Side-chain changes in a nanobody modelled against a Mesorhizobium PepSY domain-containing protein

The target was a PepSY domain-containing protein from Mesorhizobium sp. YM1C-6-2, possibly represented here by a single domain. The site comprised a loop near its N-terminus, one side of a helix and several neighbouring strands. All structures and binding effects described here were computed, and none was measured.

Target sequence: MTANPAPAQNFCAARAEMVKSLADKFKENPTAVGQIDGSAVIEVFVSEKGSWTILATDTNGQSCVVSAGEGFEFNVAALGEGA

Starting nanobody (VHH, 120 residues): QVQLQESGGGLVQAGGSLRLSCAASGSTSSNQATGWYRQAPGKQRELLASILHTGLSIYADSVKDRFTISRDNAKNTVYLQINSLKPEDTAVYYCNSQLLSIFGNGPSYWGQGTQVTVSS

In silico complex, binder last:
């Protein structure tokens, strides 16, 4: 029996490469960021057409795709931001 | 439950090309990444390339100039075109489909593998 340890996520790359691919191929640019417990960040990338990708980036600069899809919309009722 | 079937392996002369196919059936999800791996005898399995349902793709540095991953969503099939083959590319090639997650612990599914043998 071949030992087959549980693999890491199979869609990870250096953040710079990931960001370049998202911008070049999908016109998705960084739109939002959040922190996970001080050891990693989540970033949301969105295109004008509504395609989106969420990356999780660790302290070593490796980014992995968490999810991707279409139909992204902001909550336009965030009117309190300017008040 | 996803079932994966690899095909397209075989014996090829150095400098040649092959196209590997990974056909998926069963319950598939758009939030999965499909990757091609290889494992030579006595070595650890290594990721070569991976692709999302959107077409976003990544490659290991060692193969990015010779290998191309692509997909046909209508056929639920992912391809790995492997060009300019060298004897050191000899390995069993596996496809894997993994549900994406923040922590990398989503379930994954492996095919049975297809042998690629490159003669000099």
């Amino acid at each position: 029996m071949t030992a087959n340890p549980a693999p890491a996520q199979n869609f990870c790359a250096a953040r710079a490469e990931m960001v370049k691919s998202l911008a070049d191929k999908f016109k998705e640019n960084p739109t939002a960021v959040g922190q996970i417990d001080g050891s990693a960040v989540i970033e949301v990338f969105v295109s004008e057409k509504g395609s989106w990708t969420i990356l999780a980036t660790d302290t070593n600069g490796q980014s992995c795709v968490v999810s991707a899809g279409e139909g992204f919309e902001f909550n336009v009722a965030a009117l309190g931001e300017g008040a | 439950q996803v079932q994966l079937q690899e095909s397209g392996g075989g014996l090829v002369q150095a400098g040649g090309s092959l196209r590997l196919s990974c056909a998926a059936s069963g319950s598939t999800s758009s939030n999965q990444a499909t990757g091609w791996y290889r494992q030579a005898p006595g070595k650890q399995r290594e990721l070569l390339a991976s692709i999302l349902h959107t077409g976003l793709s990544i490659y290991a540095d060692s193969v990015k100039d010779r290998f191309t991953i692509s997909r046909d969503n209508a056929k639920n099939t992912v391809y790995l075109q492997i060009n300019s083959l060298k004897p050191e590319d000899t390995a069993v090639y596996y496809c894997n489909s993994q549900l994406l997650s923040i922590f990398g612990n989503g379930p994954s599914y492996w095919g049975q593998g297809t042998q690629v043998t490159v003669s000099s």

Residues were numbered sequentially along each chain, without an antibody numbering scheme. Every change was made in the nanobody, and each design was built on and compared with the baseline, the best design up to that point.

The first design carried I58M+I102L. In CDR2, I58 had rested on target F11 and C12, and in CDR3, I102 had met target I42 and V66. The modelled interface improved, and the pair entered the baseline. M58 kept only F11, while L102 reached target I36, A56 and V66, suggesting that leucine's branching suited this nonpolar patch. Nanobody Y37 and N96 also gained hydrogen bonds to target N10, although N31 lost its bond to target S67.

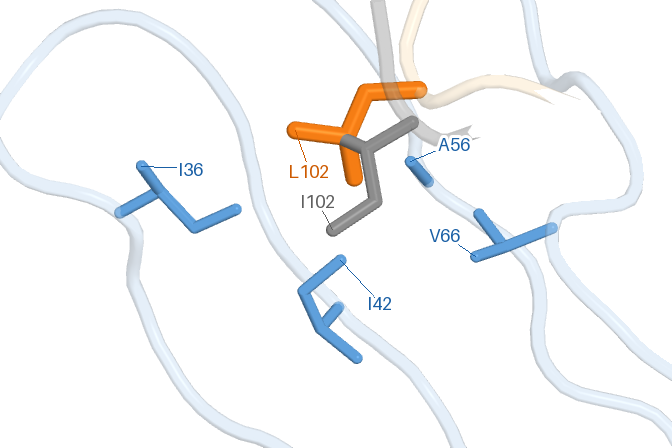
I102L beside target I36, I42, A56 and V66, with the old side chain gray, the new one orange and target residues blue. The close-ups each come from a single predicted structure, whose polar contacts are dashed; a bond that most other predictions lack is treated as absent in the text.

Q98T+G104I altered CDR3, where Q98 had hydrogen-bonded to the backbone of target A8 and N10, and G104 had grazed target A8, Q9, C12 and C64. This design came out far behind in the prediction. The pose shifted, T98 only brushed A8, and I104 found no lasting contact. Threonine was probably too short to replace glutamine's bonds, and isoleucine may have crowded the loop.

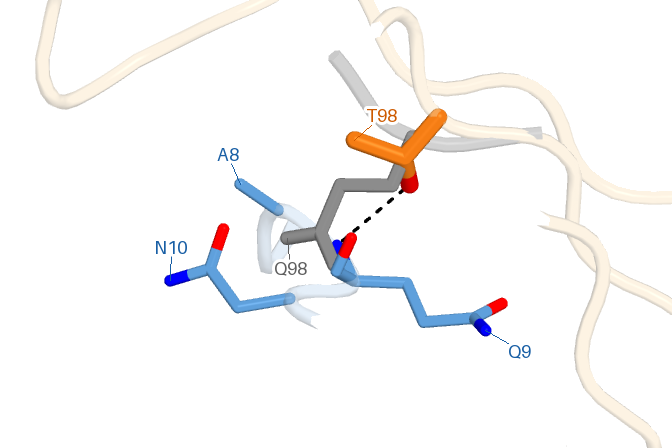
Q98T with target A8, Q9 and N10.

L100W+G104N replaced the same glycine and a CDR3 leucine that lay against target V65 and V66. The modelled interface deteriorated sharply. In a shifted pose, W100 met target F11 instead of the valines, N104 had no stable partner, and nanobody A33 lost its backbone bond to target N10. Either larger residue could have displaced CDR3.

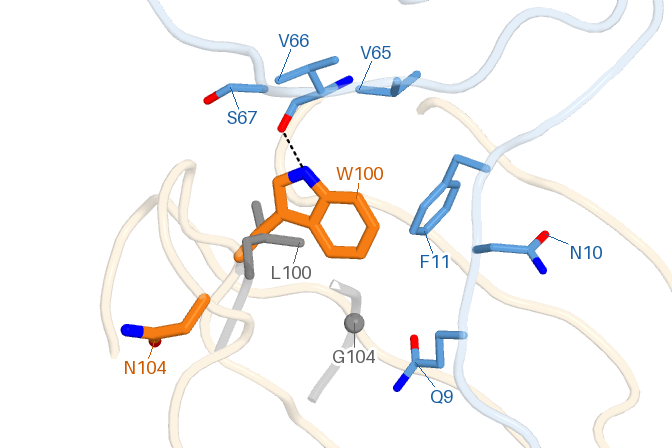
L100W+G104N with target Q9, N10, F11, V65, V66 and S67, the old nanobody overlaid on the new pose.

In L56F+N96F, the original CDR2 leucine had touched target F11, L22, K25 and F26, and N96 in CDR3 had hydrogen-bonded to target N10. The prediction put this design well behind. F56 retained most of the leucine's partners, but F96 merely lay against N10, and nanobody Y37 lost its bonds to target Q9 and N10. A ring that could not stand in for asparagine's polar side chain was a plausible cause.

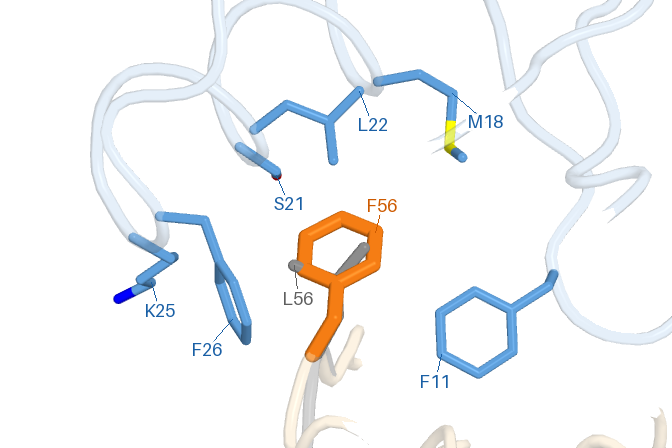
L56F with target F11, M18, S21, L22, K25 and F26.

A33W+L52I changed two residues that touched target F11. A33, in CDR1, also made a backbone bond to target N10, and L52, in CDR2, also reached target V65. A large deterioration of the modelled interface followed. Both new residues still met F11, but the pose moved and the N10 bond and V65 contact vanished. Tryptophan may have been too bulky for the space that alanine had occupied.

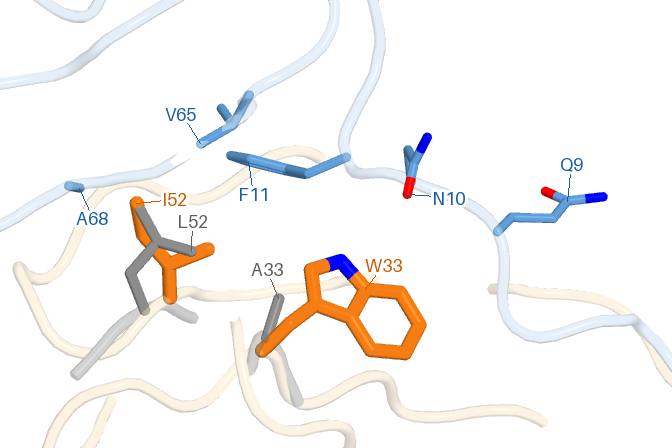
A33W+L52I with target Q9, N10, F11, V65 and A68.

S97V+L102I paired a change at a CDR3 serine that only skirted target N10 with a reversal at L102, which had contacted target I36, A56 and V66. It came out behind in the prediction. V97 remained peripheral, and I102 only grazed target V66 and S67. The lost packing was consistent with a preference for leucine, although neither comparison had tested position 102 alone.

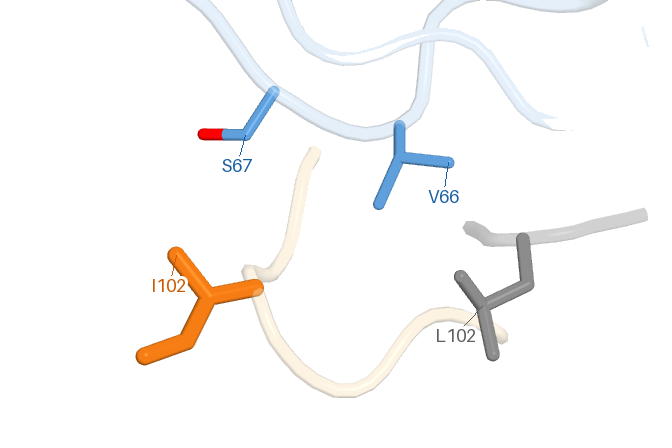
L102I with target V66 and S67, the old nanobody overlaid on the new pose.

L56I+Q98Y exchanged the leucine lying on target F11, L22, K25 and F26 and the glutamine bonded to target A8 and N10. The modelled interface deteriorated greatly. I56 still found target L22, F26, T53 and V65 in a shifted pose, but Y98 only skimmed target A6, Q9 and F11. As with threonine, the glutamine's backbone bonds disappeared, which suggested that they helped position the nanobody.

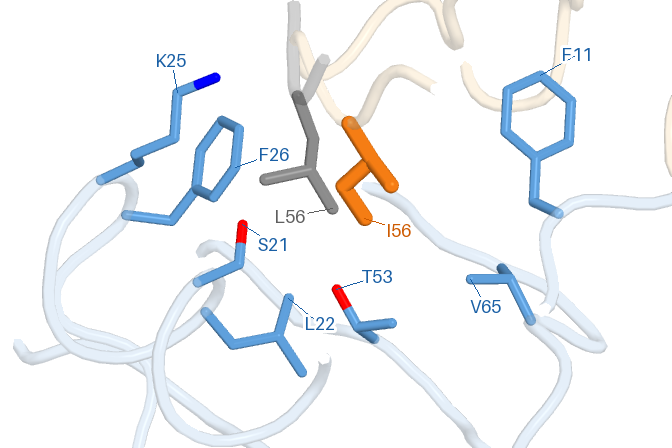
L56I with target F11, S21, L22, K25, F26, T53 and V65.

L56D+F103W replaced that leucine, in its largely nonpolar surroundings, together with F103, a CDR3 residue resting on target A40. The design fell far behind in the prediction, and no reliable binding arrangement emerged. Burying a carboxylate among target F11, L22 and F26 would be expected to be costly, but the larger ring at 103 could also have contributed.

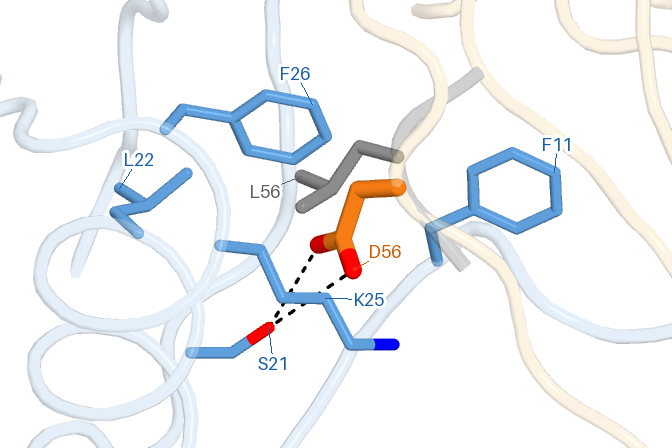
L56D with target F11, S21, L22, K25 and F26.

In S50G+S108N, S50 in CDR2 had hydrogen-bonded to the backbone of target N10 and touched target F11, while S108 in CDR3 had only brushed target A8. The modelled interface deteriorated. G50 lost the bond and most of the F11 contact, and N108 stayed marginal. Removing a small, well-placed hydroxyl seemed the likelier explanation.

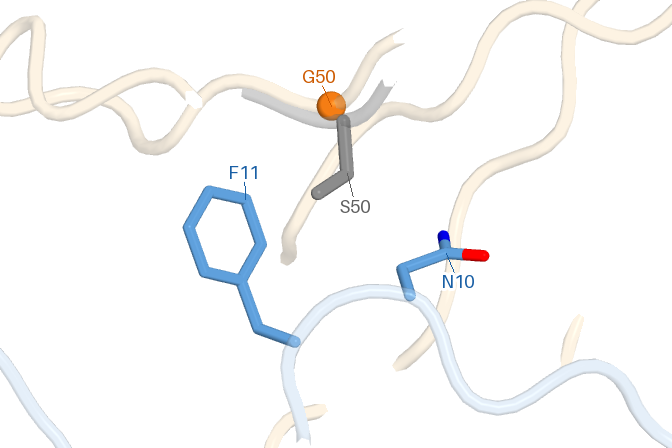
S50G with target N10 and F11.

L52R+L100W substituted two leucines, the first contacting target F11 and V65 and the second target V65 and V66. This design came out far behind, with the prediction unable to place it convincingly. A charge at 52 and a bulky ring at 100 may each have been ill suited to this hydrophobic surface.

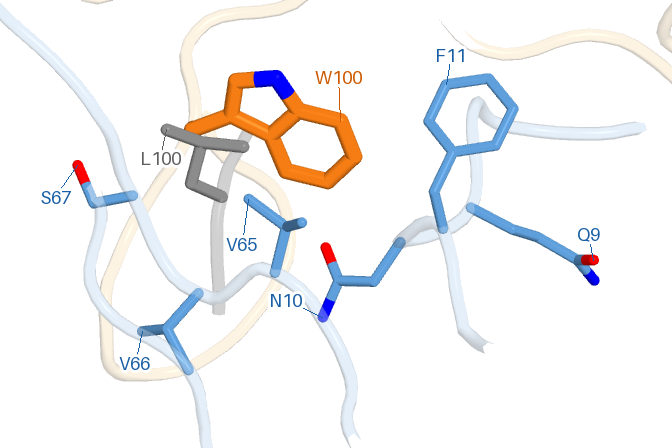
L100W with target Q9, N10, F11, V65, V66 and S67.

L52I+L56V altered the CDR2 leucines that shared target F11, with L52 also touching target V65 and L56 also touching target L22, K25 and F26. The design came out ahead in the prediction and became the baseline. I52 kept F11, V56 kept F11, L22 and F26, and nanobody T54 moved from target F26 to G69. These somewhat sparser contacts did not explain the gain. However, the result showed that I52 could be accommodated, casting more suspicion on W33 in the earlier pairing.

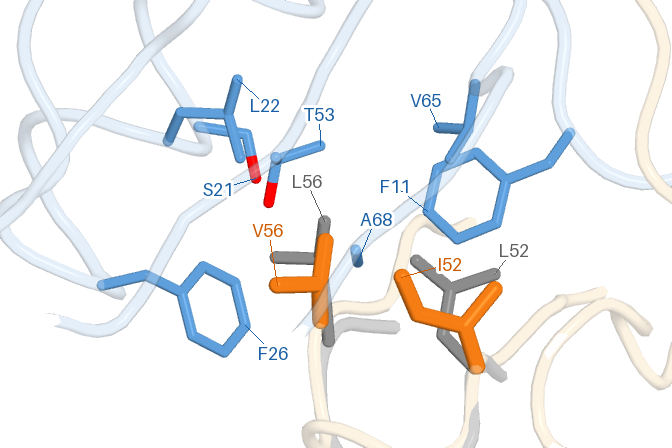
L52I+L56V with target F11, S21, L22, F26, T53, V65 and A68.

I51M+G104T involved two lightly engaged residues, I51 in CDR2 near target F11 and G104 near target A8, Q9, C12 and C64. The modelled interface deteriorated markedly. M51 remained marginal and T104 made no persistent contact, while nanobody L102 lost target A56 and F103 lost target A40 and D58. All three replacements of G104 had accompanied large losses, so glycine may have allowed a backbone shape that placed its neighbours, though it was never changed alone.

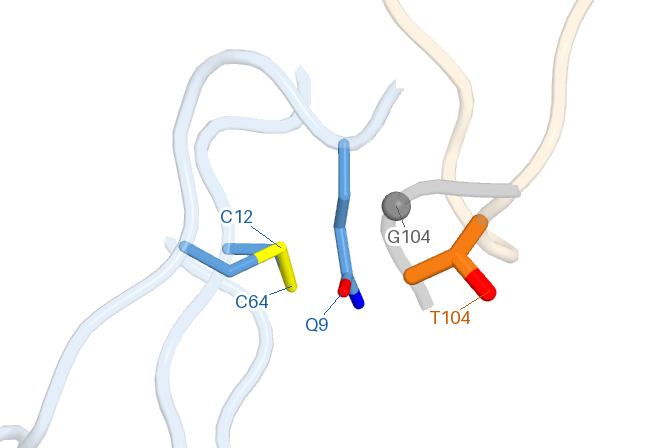
G104T with target Q9, C12 and C64.

G35V+L102Y changed a CDR1 glycine at the edge of target N10 and the leucine on target I36, A56 and V66. The prediction left it far behind and yielded no dependable complex. Valine might have taken space needed by N10, or tyrosine might have been too long and polar for the leucine's patch.

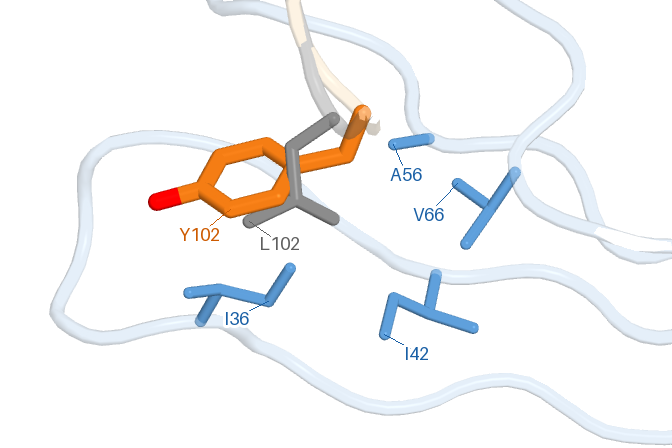
L102Y with target I36, I42, A56 and V66.

I51M+G55E altered CDR2 residues that had only grazed target F11 and F26, respectively. Here the modelled interface deteriorated severely, and the nanobody's placement became uncertain. Such slight original contacts did not account for the loss. Either change might have disturbed the shape of CDR2.

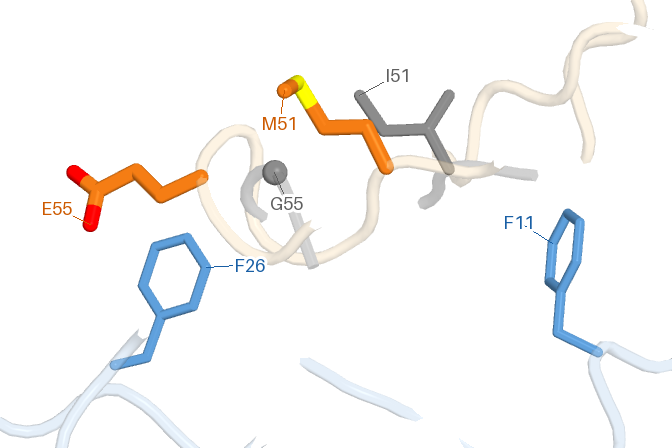
I51M+G55E with target F11 and F26.

G35Q+I51L again replaced the glycine near target N10 and the isoleucine near target F11. It too came out far behind in the prediction, without a trustworthy pose. Glutamine could have crowded N10, although an effect of I51L on the nanobody's own packing could not be excluded.

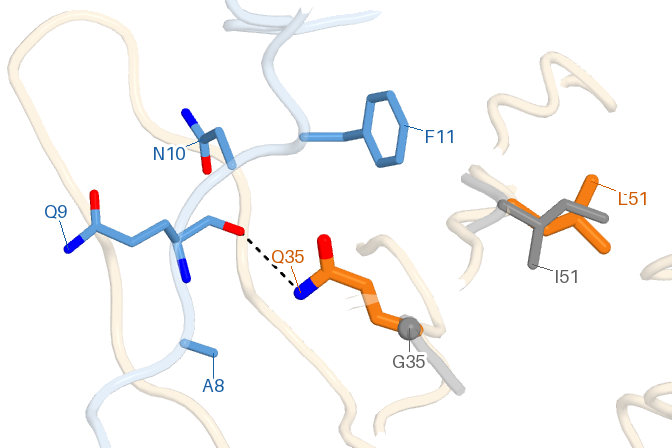
G35Q+I51L with target A8, Q9, N10 and F11.

T28I+V56W combined a change at a CDR1 threonine that had no regular target contact with one at the valine on target F11, L22 and F26. The modelled interface improved, and both changes were carried forward. I28 stayed out of contact. W56 kept the valine's partners, added target M18, S21, T53, L55 and V65, and hydrogen-bonded to S21, while nanobody M58 gained target E17 and M18. The indole appeared to fill a hollow between helix and strands while supplying a polar NH, but its effect was not separated from that of T28I.

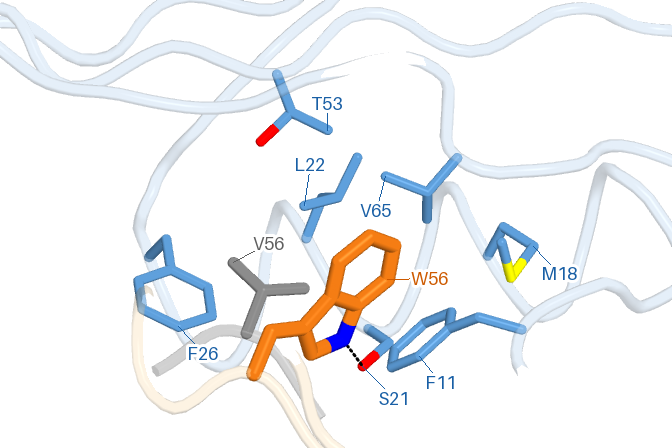
V56W with target F11, M18, S21, L22, F26, T53 and V65.

In S57T+N105D, S57 in CDR2 had bonded to target K25 through its backbone, and N105 in CDR3 had lacked a consistent partner. The modelled interface was essentially unchanged, and the baseline was retained. T57 kept the bond and D105 stayed unengaged, though nanobody W56 lost target T53. Neither side chain seemed to matter much to the contact.

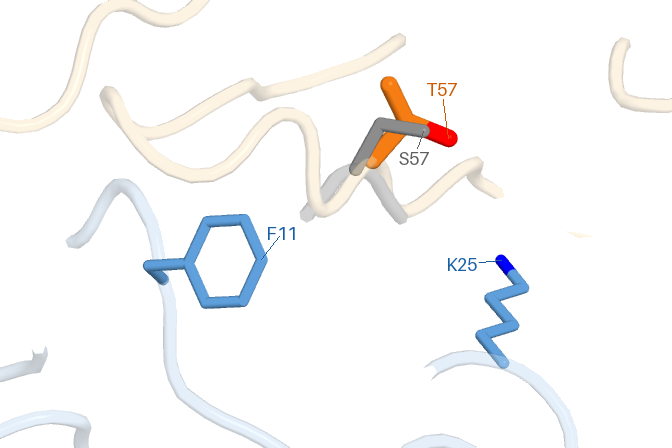
S57T with target F11 and K25.

S50K+H53F replaced the serine that bonded to target N10 and touched F11, along with a CDR2 histidine bonded to the backbone of target A68. This design finished far behind in the prediction. K50 bonded to the backbone of target Q9 instead, F53 made no sustained contact, and nanobody A33 lost target N10 and F11. Lysine was probably too long for this spot, and a phenyl ring could not reproduce histidine's bond.

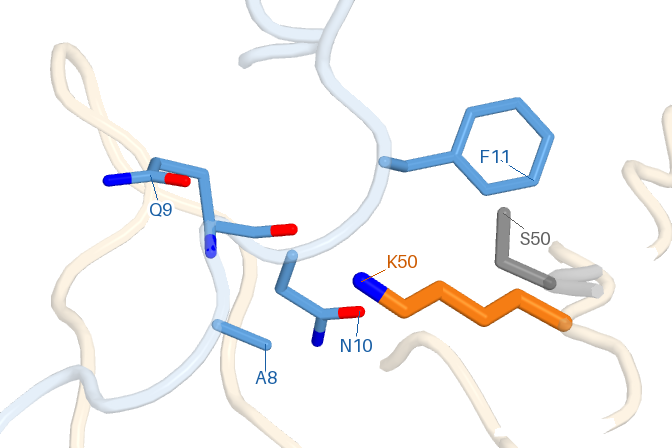
S50K with target A8, Q9, N10 and F11.

G35N+S57P changed the glycine beside target N10 and the serine whose backbone bonded to target K25. The modelled interface deteriorated substantially. N35 found no stable partner, P57 lost the K25 bond, and nanobody A33 and S50 lost bonds to N10. Proline may have distorted a backbone that threonine had preserved, and asparagine, like valine and glutamine at 35, may have left N10 too little room.

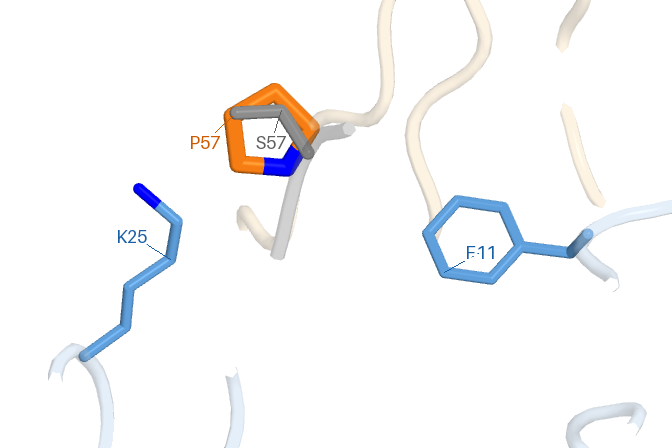
S57P with target F11 and K25.

The best design overall was the one produced by T28I+V56W. It differed from the start by T28I+L52I+L56W+I58M+I102L, came out far ahead of it in the prediction, and had a confidently modelled interface.

Final nanobody: QVQLQESGGGLVQAGGSLRLSCAASGSISSNQATGWYRQAPGKQRELLASIIHTGWSMYADSVKDRFTISRDNAKNTVYLQINSLKPEDTAVYYCNSQLLSLFGNGPSYWGQGTQVTVSS

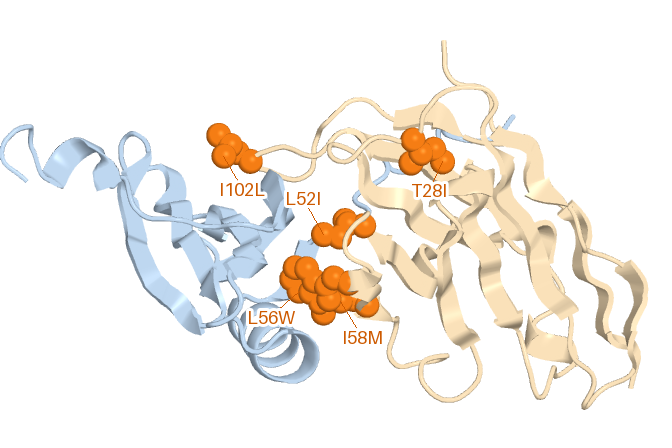
The whole final complex, with the target pale blue, the nanobody pale orange and side chains that differ from the start shown as orange spheres.

Overall, the predictions favored a polar grip on the target's N-terminal loop, flanked by hydrophobic packing. Target A8, Q9 and N10 were held by hydrogen bonds from nanobody Y37, S50, N96, Q98 and the A33 backbone, while target F11 was surrounded by nanobody A33, S50, I52, W56 and M58. The hollow lined by target M18, L22, F26 and V65 suited a nonpolar side chain at nanobody position 56, with tryptophan in the best design also bonding to target S21. On the strands, the favored arrangement placed nanobody L100 on target V65 and V66, L102 on target I36, I42, A56 and V66, and F103 on target A40 and D58. Nanobody H53 and the S57 backbone added bonds to target A68 and K25. Nanobody D61 remained near the like-charged target E17, and changing it was not tested.

Because changes came in pairs, the individual preferences remained inferences. The predictions argued against enlarging nanobody A33 or the glycines at 35, 55 and 104, replacing I51, or giving up the polar side chains at 50, 53, 96 and 98. They also disfavored charge at 52 or 56, large rings at 100 or 102, and proline at 57.